Mutations in a minibinder designed against a Myxococcales LEA-2 domain protein

The target was the late embryogenesis abundant protein LEA-2 subgroup domain-containing protein from a Myxococcales bacterium.

Target sequence: MQGFLLQDWTTIRMQFSIQSVIQTEANWLDLQDYQDATAWLELRECTIATGHTSLRFDYETAPTRDESMFRASAASPTFTATPPLLATSPDVQKLVLGNTVPLARWLRWKLIATAVGSSGVSDVTFRIAVAGNRVGGR

Starting binder sequence: DRLLEVLRNAIKEEGLEVAKASVSIDEEGNLEIRITDEDGDQYIQYVGKEFAPYWEEIIREFVKEVVRDRKERRARR

The predicted pose of the binder on its target:
Amino acid sequence: MQGFLLQDWTTIRMQFSIQSVIQTEANWLDLQDYQDATAWLELRECTIATGHTSLRFDYETAPTRDESMFRASAASPTFTATPPLLATSPDVQKLVLGNTVPLARWLRWKLIATAVGSSGVSDVTFRIAVAGNRVGGR
Amino acid sequence: DRLLEVLRNAIKEEGLEVAKASVSIDEEGNLEIRITDEDGDQYIQYVGKEFAPYWEEIIREFVKEVVRDRKERRARR
């Protein structure tokens, strides 16, 4: 297995009216030579705004970088309350990718919030690593 | 543009050392504020278009939040 960073440590703040954030295209992973993968979400901080009821990460895959081609391959657990997370003990979530929608060439994360209220800012600090198996053992 | 200048001035006023800073507006009209500090850590805030009259104030507060978060992270590392 070979390891990659899909996302290095980053803090995202979302005003309550924001329902989704898609990873910057420049950082999408090219899995051209890989047949399967596992994602490791490290969550260092997660504060859920009053105006959001939940947060989750979708892991989307597509054969091209066209927006219309992306489909969710896996998702993190849904976070419905501000957890008592401390940066000294990040929560790690392991997910096998490709079980529902087969992995294609491109992989990105998408942070999704359920917007129901009228106030607050959600704040998430996270890192995502991906380990994949090469086709043909190269 | 004016929003990027507000961001740069706030960064300077707070004494924050950054590798990159940017402001952009997406296709839906929502604001993205992005800072990458000298350590490579990213801080990004997304703000709804309905808050456009307050975007400059929000940018200034965002920079203050980045400074506070960096102090807390360094204290915990």
């Amino acid at each position: 297995m070979q390891g990659f960073l899909l996302q290095d440590w980053t803090t995202i703040r979302m005003q309550f009216s924001i329902q989704s954030v898609i990873q910057t295209e420049a950082n999408w992973l090219d899995l051209q030579d890989y047949q399967d993968a596992t994602a490791w979400l490290e969550l260092r901080e997660c504060t859920i705004a009053t105006g959001h009821t939940s947060l989750r990460f979708d892991y989307e895959t597509a054969p091209t970088r066209d927006e219309s081609m992306f489909r969710a391959s896996a998702a993190s657990p849904t976070f419905t309350a501000t957890p008592p997370l401390l940066a000294t003990s990040p929560d790690v979530q392991k997910l096998v990718l490709g079980n529902t929608v087969p992995l294609a060439r491109w992989l990105r994360w998408k942070l999704i919030a359920t917007a129901v209220g009228s106030s607050g800012v959600s704040d998430v600090t996270f890192r995502i690593a991906v380990a994949g198996n090469r086709v043909g053992g190269r | 543009d004016r929003l990027l200048e507000v961001l740069r001035n706030a960064i300077k006023e707070e004494g924050l050392e950054v590798a990159k800073a940017s402001v952009s507006i997406d296709e839906e009209g929502n604001l993205e504020i992005r800072i990458t500090d000298e350590d490579g850590d990213q801080y990004i805030q997304y703000v709804g278009k309905e808050f456009a009259p307050y975007w400059e104030e929000i940018i200034r507060e965002f920079v203050k939040e980045v400074v506070r978060d960096r102090k807390e992270r360094r204290a915990r590392r």

All structures and effects described here were computed, and none was measured experimentally.

The first candidate, Q45→D in the binder's third strand, ranked far lower than the starting parent sequence. The glutamine had hydrogen-bonded to target R13 and lain against it, whereas the aspartate variant could not be placed reliably. Although its charge complements arginine, aspartate is shorter and less suited to strands, which may have outweighed that attraction.

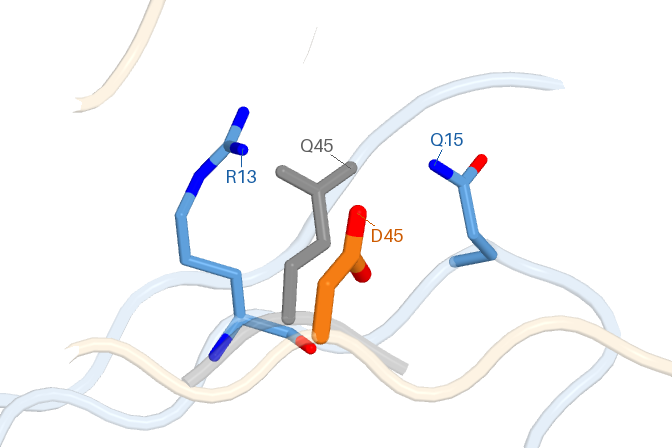
Q45→D beside target R13 and Q15, with the old side chain gray, the new one orange and target residues blue. The close-ups each come from a single predicted structure, whose polar contacts are dashed; the description keeps to bonds found in a majority of the models.

R77→V, at the binder's C-terminus, left the ranking essentially unchanged. Neither residue made a lasting contact with the target, so the charge of this side chain probably mattered little.

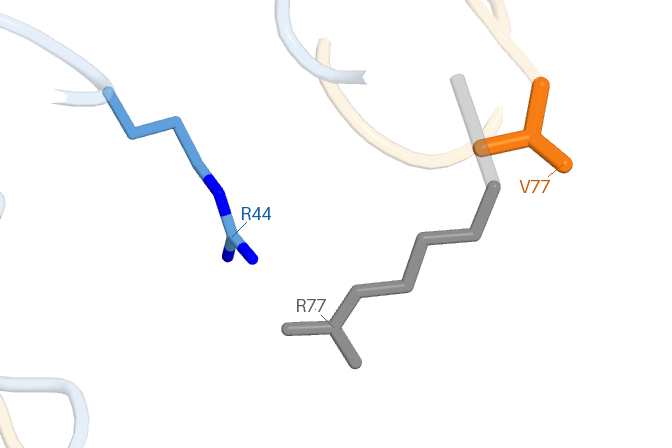
R77→V, shown with target R44.

With V47→M, in the third strand, the candidate ranked lower. Valine had rested against target Q15, and no dependable binding pose emerged with methionine. A compact, β-branched residue may support this end of the strand better than a long, flexible one.

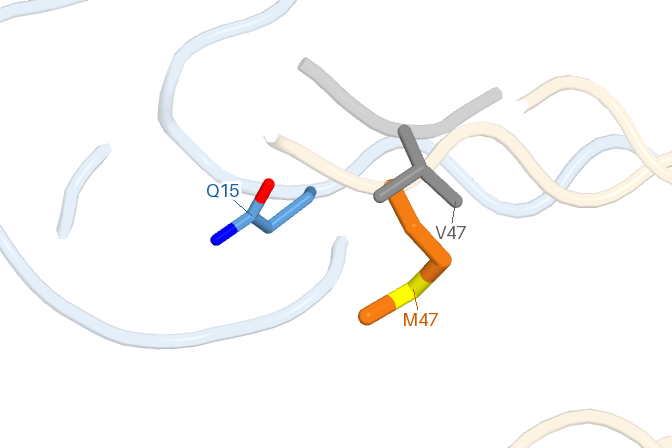
V47→M, shown with target Q15.

The mutation I44→D ranked far lower. The backbone of binder I44 had hydrogen-bonded to that of target T11 and R13, pairing the third strand with a target strand. The variant's placement was uncertain, but replacing a strand-favoring hydrophobic residue with a short, charged one plausibly destabilized that pairing.

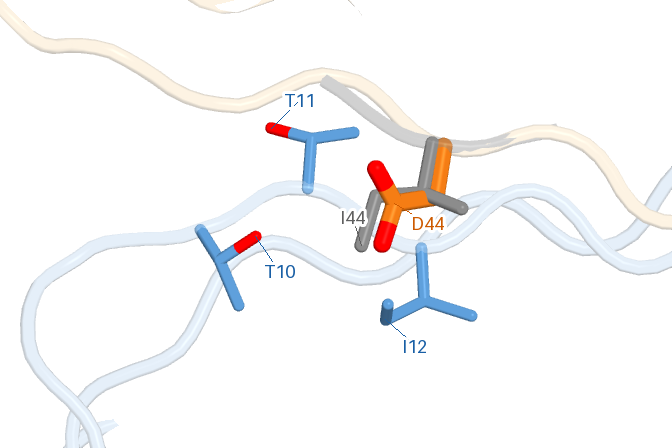
I44→D, shown with target T10, T11 and I12.

A candidate carrying V47→F ranked far lower. The valine's contact with target Q15 again gave way to an unreliable pose. Together with the methionine result, this suggested limited room for larger side chains here.

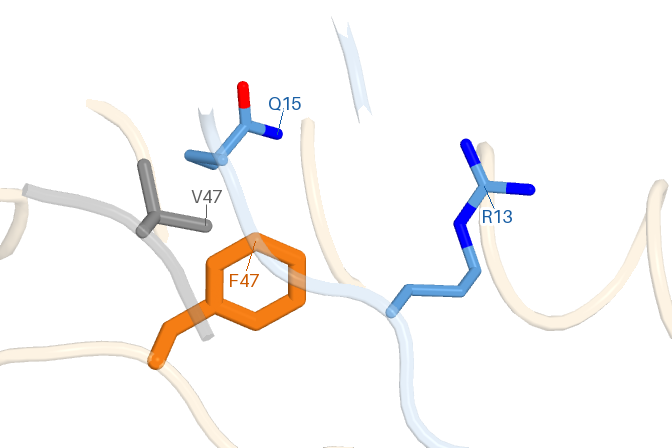
V47→F, shown with target R13 and Q15.

Y46→S, also in the third strand, ranked far below the parent sequence. The tyrosine had packed against target I12, I18 and V21 while its backbone paired with target R13 and Q15. No trustworthy pose was found with serine, which is probably too small and polar to cover that hydrophobic patch.

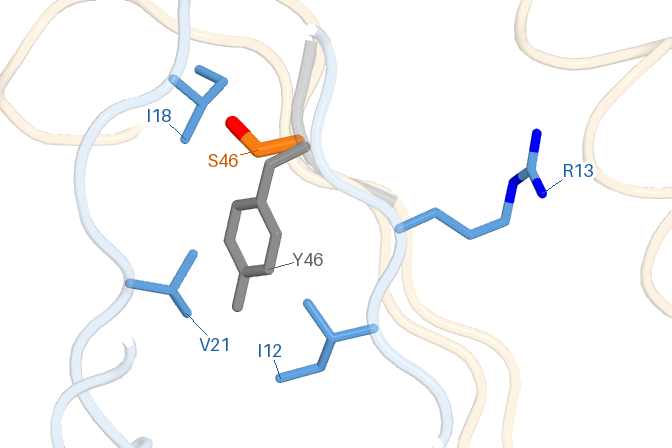
Y46→S, with the variant overlaid on the earlier design's pose, beside target I12, R13, I18 and V21.

The ranking held steady with E65→Q, in the binder's second helix. Both side chains lay against target R13, suggesting that this contact depended more on shape than on charge. Elsewhere, binder E72 came close to the similarly negative target E45.

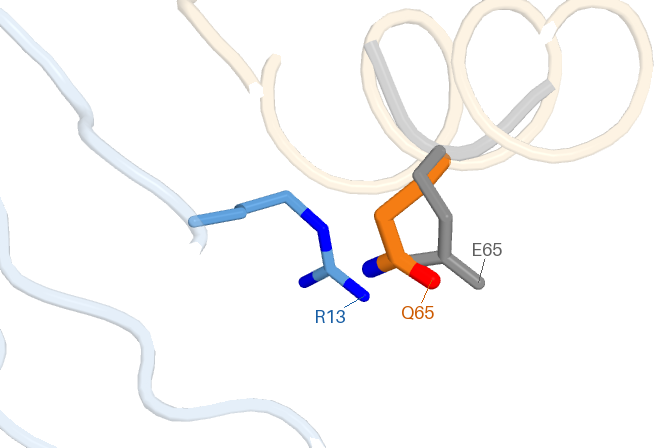
E65→Q, shown with target R13.

E72→R, farther along that helix, ranked higher. The glutamate had made no stable target contact, whereas arginine formed a salt bridge with target E45. Reversing the charge apparently gave this acidic residue a complementary partner, and the candidate became the parent sequence.

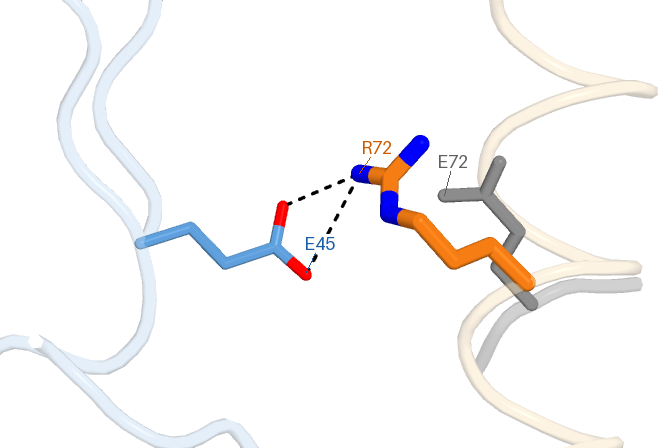
E72→R, shown with target E45.

In the loop after the third strand, E50→Y ranked level with the new parent. The glutamate's hydrogen bond to target S17 disappeared, and tyrosine found no steady partner. However, the backbone of binder G48 gained hydrogen bonds to target Q15 and S17, possibly offsetting the loss.

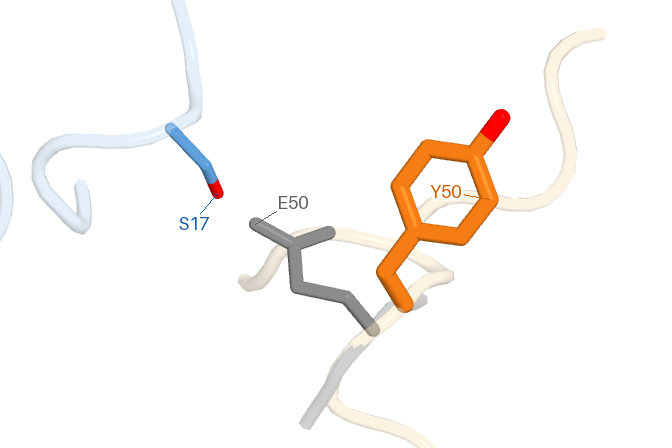
E50→Y, shown with target S17.

The neighboring mutation F51→V also made no appreciable difference. Valine packed against target F16 as phenylalanine had, so an aromatic ring seemed unnecessary. A salt bridge between binder R76 and target E45 was lost without evident cost.

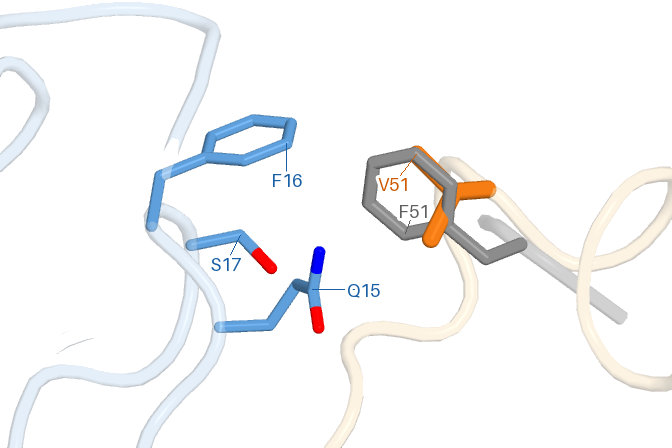
F51→V, shown with target Q15, F16 and S17.

D41→E, at the start of the third strand, ranked higher. Aspartate had only grazed target W9, while glutamate packed against it and formed a salt bridge with target R44. The extra methylene probably supplied the reach for both interactions. Although binder R76 lost its salt bridge to target E45, this mutation joined E72→R in the parent sequence.

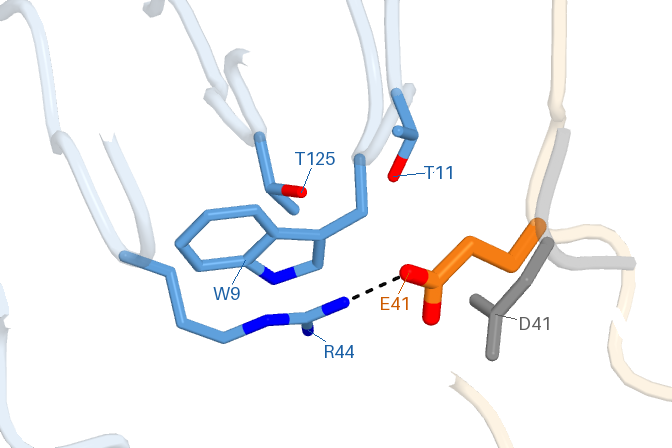
D41→E, shown with target W9, T11, R44 and T125.

On this updated background, Q45→D ranked lower. This time the aspartate could be placed, lying against target R13 and replacing the glutamine's hydrogen bond with a salt bridge. Both results suggested that the longer, neutral glutamine suited this strand position better, even when aspartate achieved charge pairing.

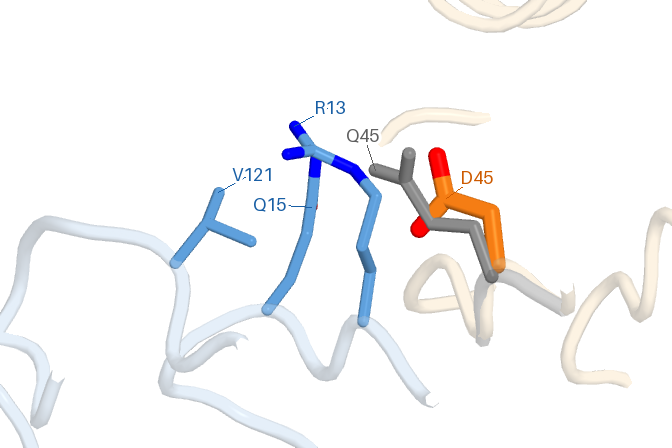
Q45→D, shown with target R13, Q15 and V121.

R34→K, in the binder's second strand, ranked about the same as its parent. Arginine had hydrogen-bonded to target T24, and lysine made no persistent contact. That bond therefore appeared dispensable.

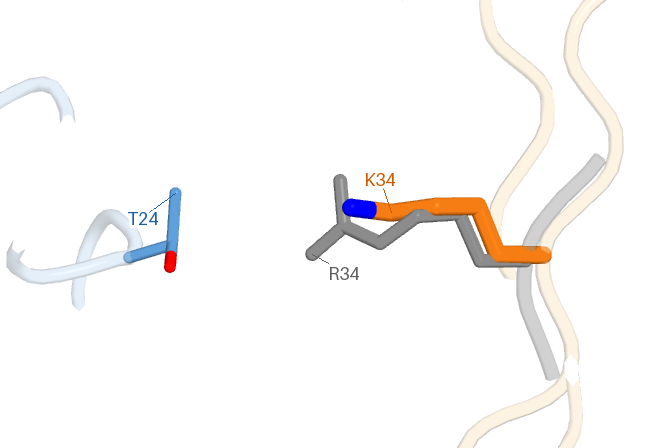
R34→K, shown with target T24.

There was likewise no clear change with R72→K. Lysine preserved the salt bridge to target E45, suggesting that either long, positive side chain could serve. The parent retained arginine.

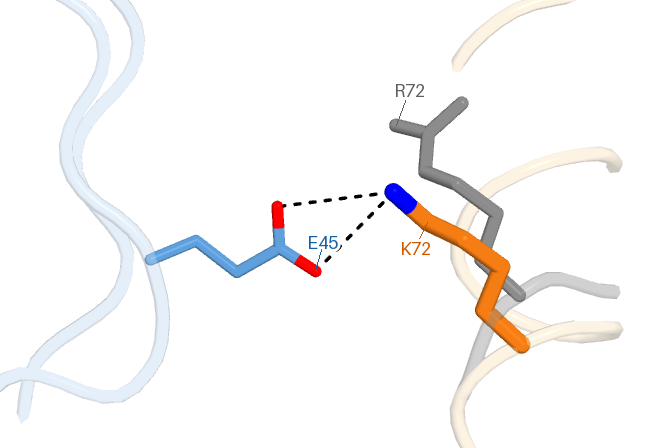
R72→K, shown with target E45.

The loop mutation F51→G ranked far higher. Phenylalanine had packed against target F16, which glycine scarcely reached. Instead, binder V47 and E50 now packed against F16, and binder G48 formed a backbone hydrogen bond with target Q15. Packing was lost between binder Q42 and target T10, and between binder R76 and target A87. Removing the side chain, or freeing the backbone, may have let the loop settle against the target and extend the strand pairing, which valine had not done. This candidate became the parent sequence.

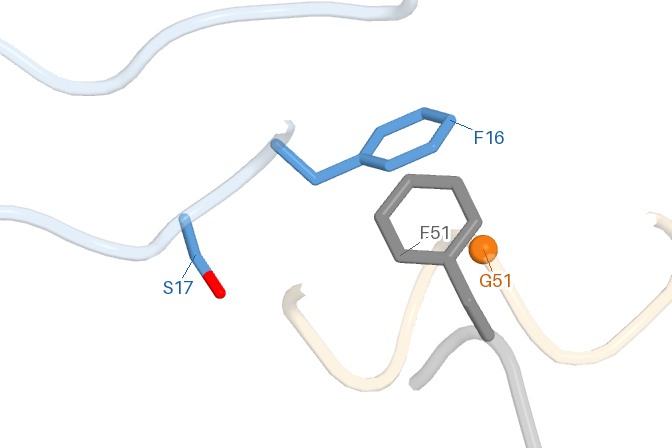
F51→G, shown with target F16 and S17.

With R72→M, the candidate ranked lower. Methionine, long but uncharged, lost the salt bridge to target E45 and made no lasting contact in its place. Also lost were binder V47's packing on target F16, binder G48's backbone bond to target Q15, and binder D69's salt bridge to target R44. Alongside the glutamate and lysine results, this pointed to positive charge as the useful property.

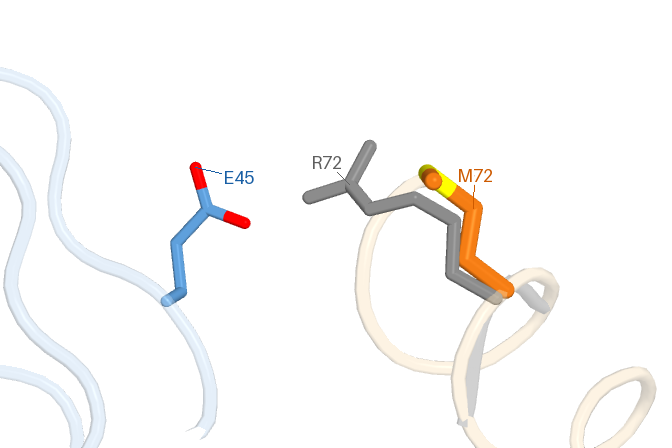
R72→M, shown with target E45.

F62→Y, in the second helix, ranked far lower. Both rings packed against target R13, but contacts along the third strand shifted. Binder Q42 gained backbone pairing with target W9, and binder G48 gained a hydrogen bond from its backbone to target Q15. Meanwhile, binder I44, Q45 and V47 lost their respective contacts with target I12, Q15 and F16. The added hydroxyl may have been hard to accommodate, although the ring's own contacts did not explain so large a drop.

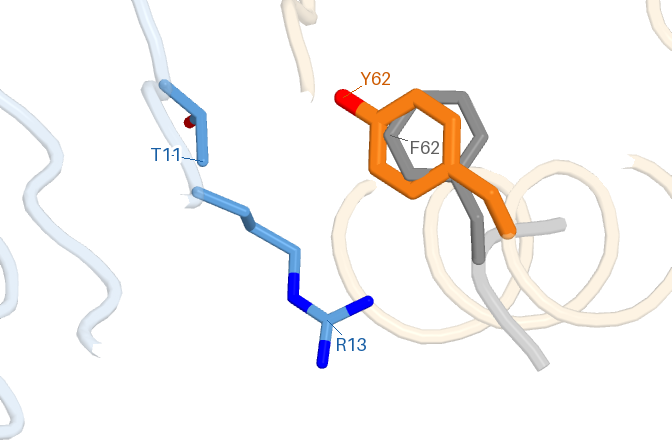
F62→Y, shown with target T11 and R13.

Q42→F, in the third strand, ranked below the parent sequence. Glutamine had made a backbone hydrogen bond involving target T10 and paired with target T11. Phenylalanine kept the T11 pairing, added pairing with target W9 and packed against T10. Binder R34 also gained a hydrogen bond to target T24. At the strand's far end, however, binder V47 moved from target F16 to Q15, and binder Q45 and G48 lost their hydrogen bonds to target Q15. The bulky ring may have favored one end of the strand at the other's expense.

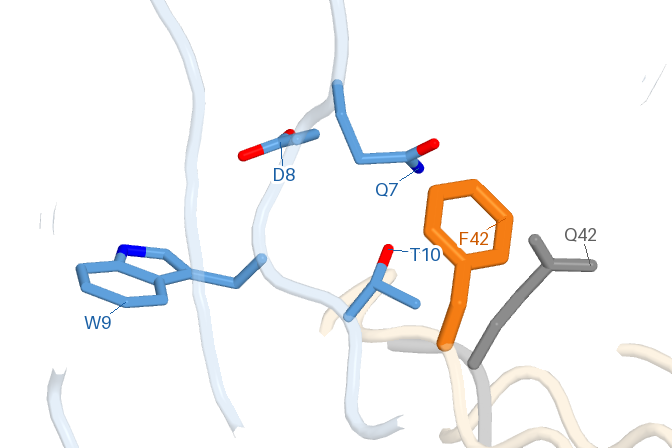
Q42→F, shown with target Q7, D8, W9 and T10.

The best design carried D41→E, F51→G and E72→R. It ranked far higher than the starting sequence, and its interface was predicted with confidence.

Final binder sequence: DRLLEVLRNAIKEEGLEVAKASVSIDEEGNLEIRITDEDGEQYIQYVGKEGAPYWEEIIREFVKEVVRDRKRRRARR

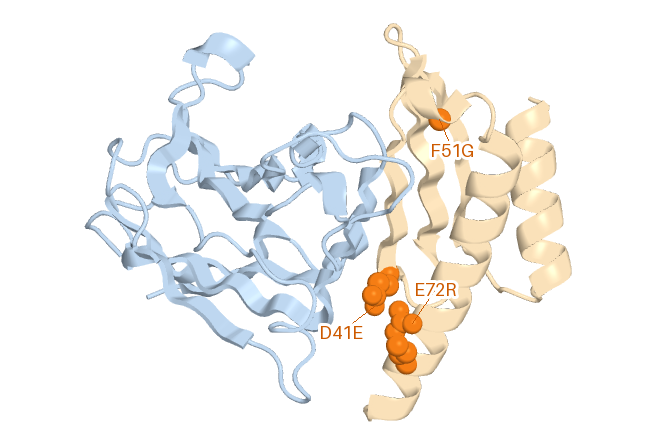
The final complex, with the target pale blue, the binder pale orange and side chains that differ from the start as orange spheres.

Overall, the predictions favored a binder strand paired backbone to backbone with target T10 to Q15. On the binder, they favored hydrophobic I44 within that pairing, neutral Q45 bonding to target R13 and Q15, and aromatic Y46 covering target I12, I18 and V21. Compact V47 and glycine at position 51 suited the region around target F16, while F62 lay against target R13. Complementary charges with enough reach were also favored: glutamate at binder position 41 for target R44, and arginine or lysine at 72 for target E45. The tested changes at binder positions 34, 50, 65 and 77 mattered little. The predictions disfavored aspartate at binder 44 or 45, serine at 46, larger side chains at 47, phenylalanine at 42, tyrosine at 62 and loss of the positive charge at 72.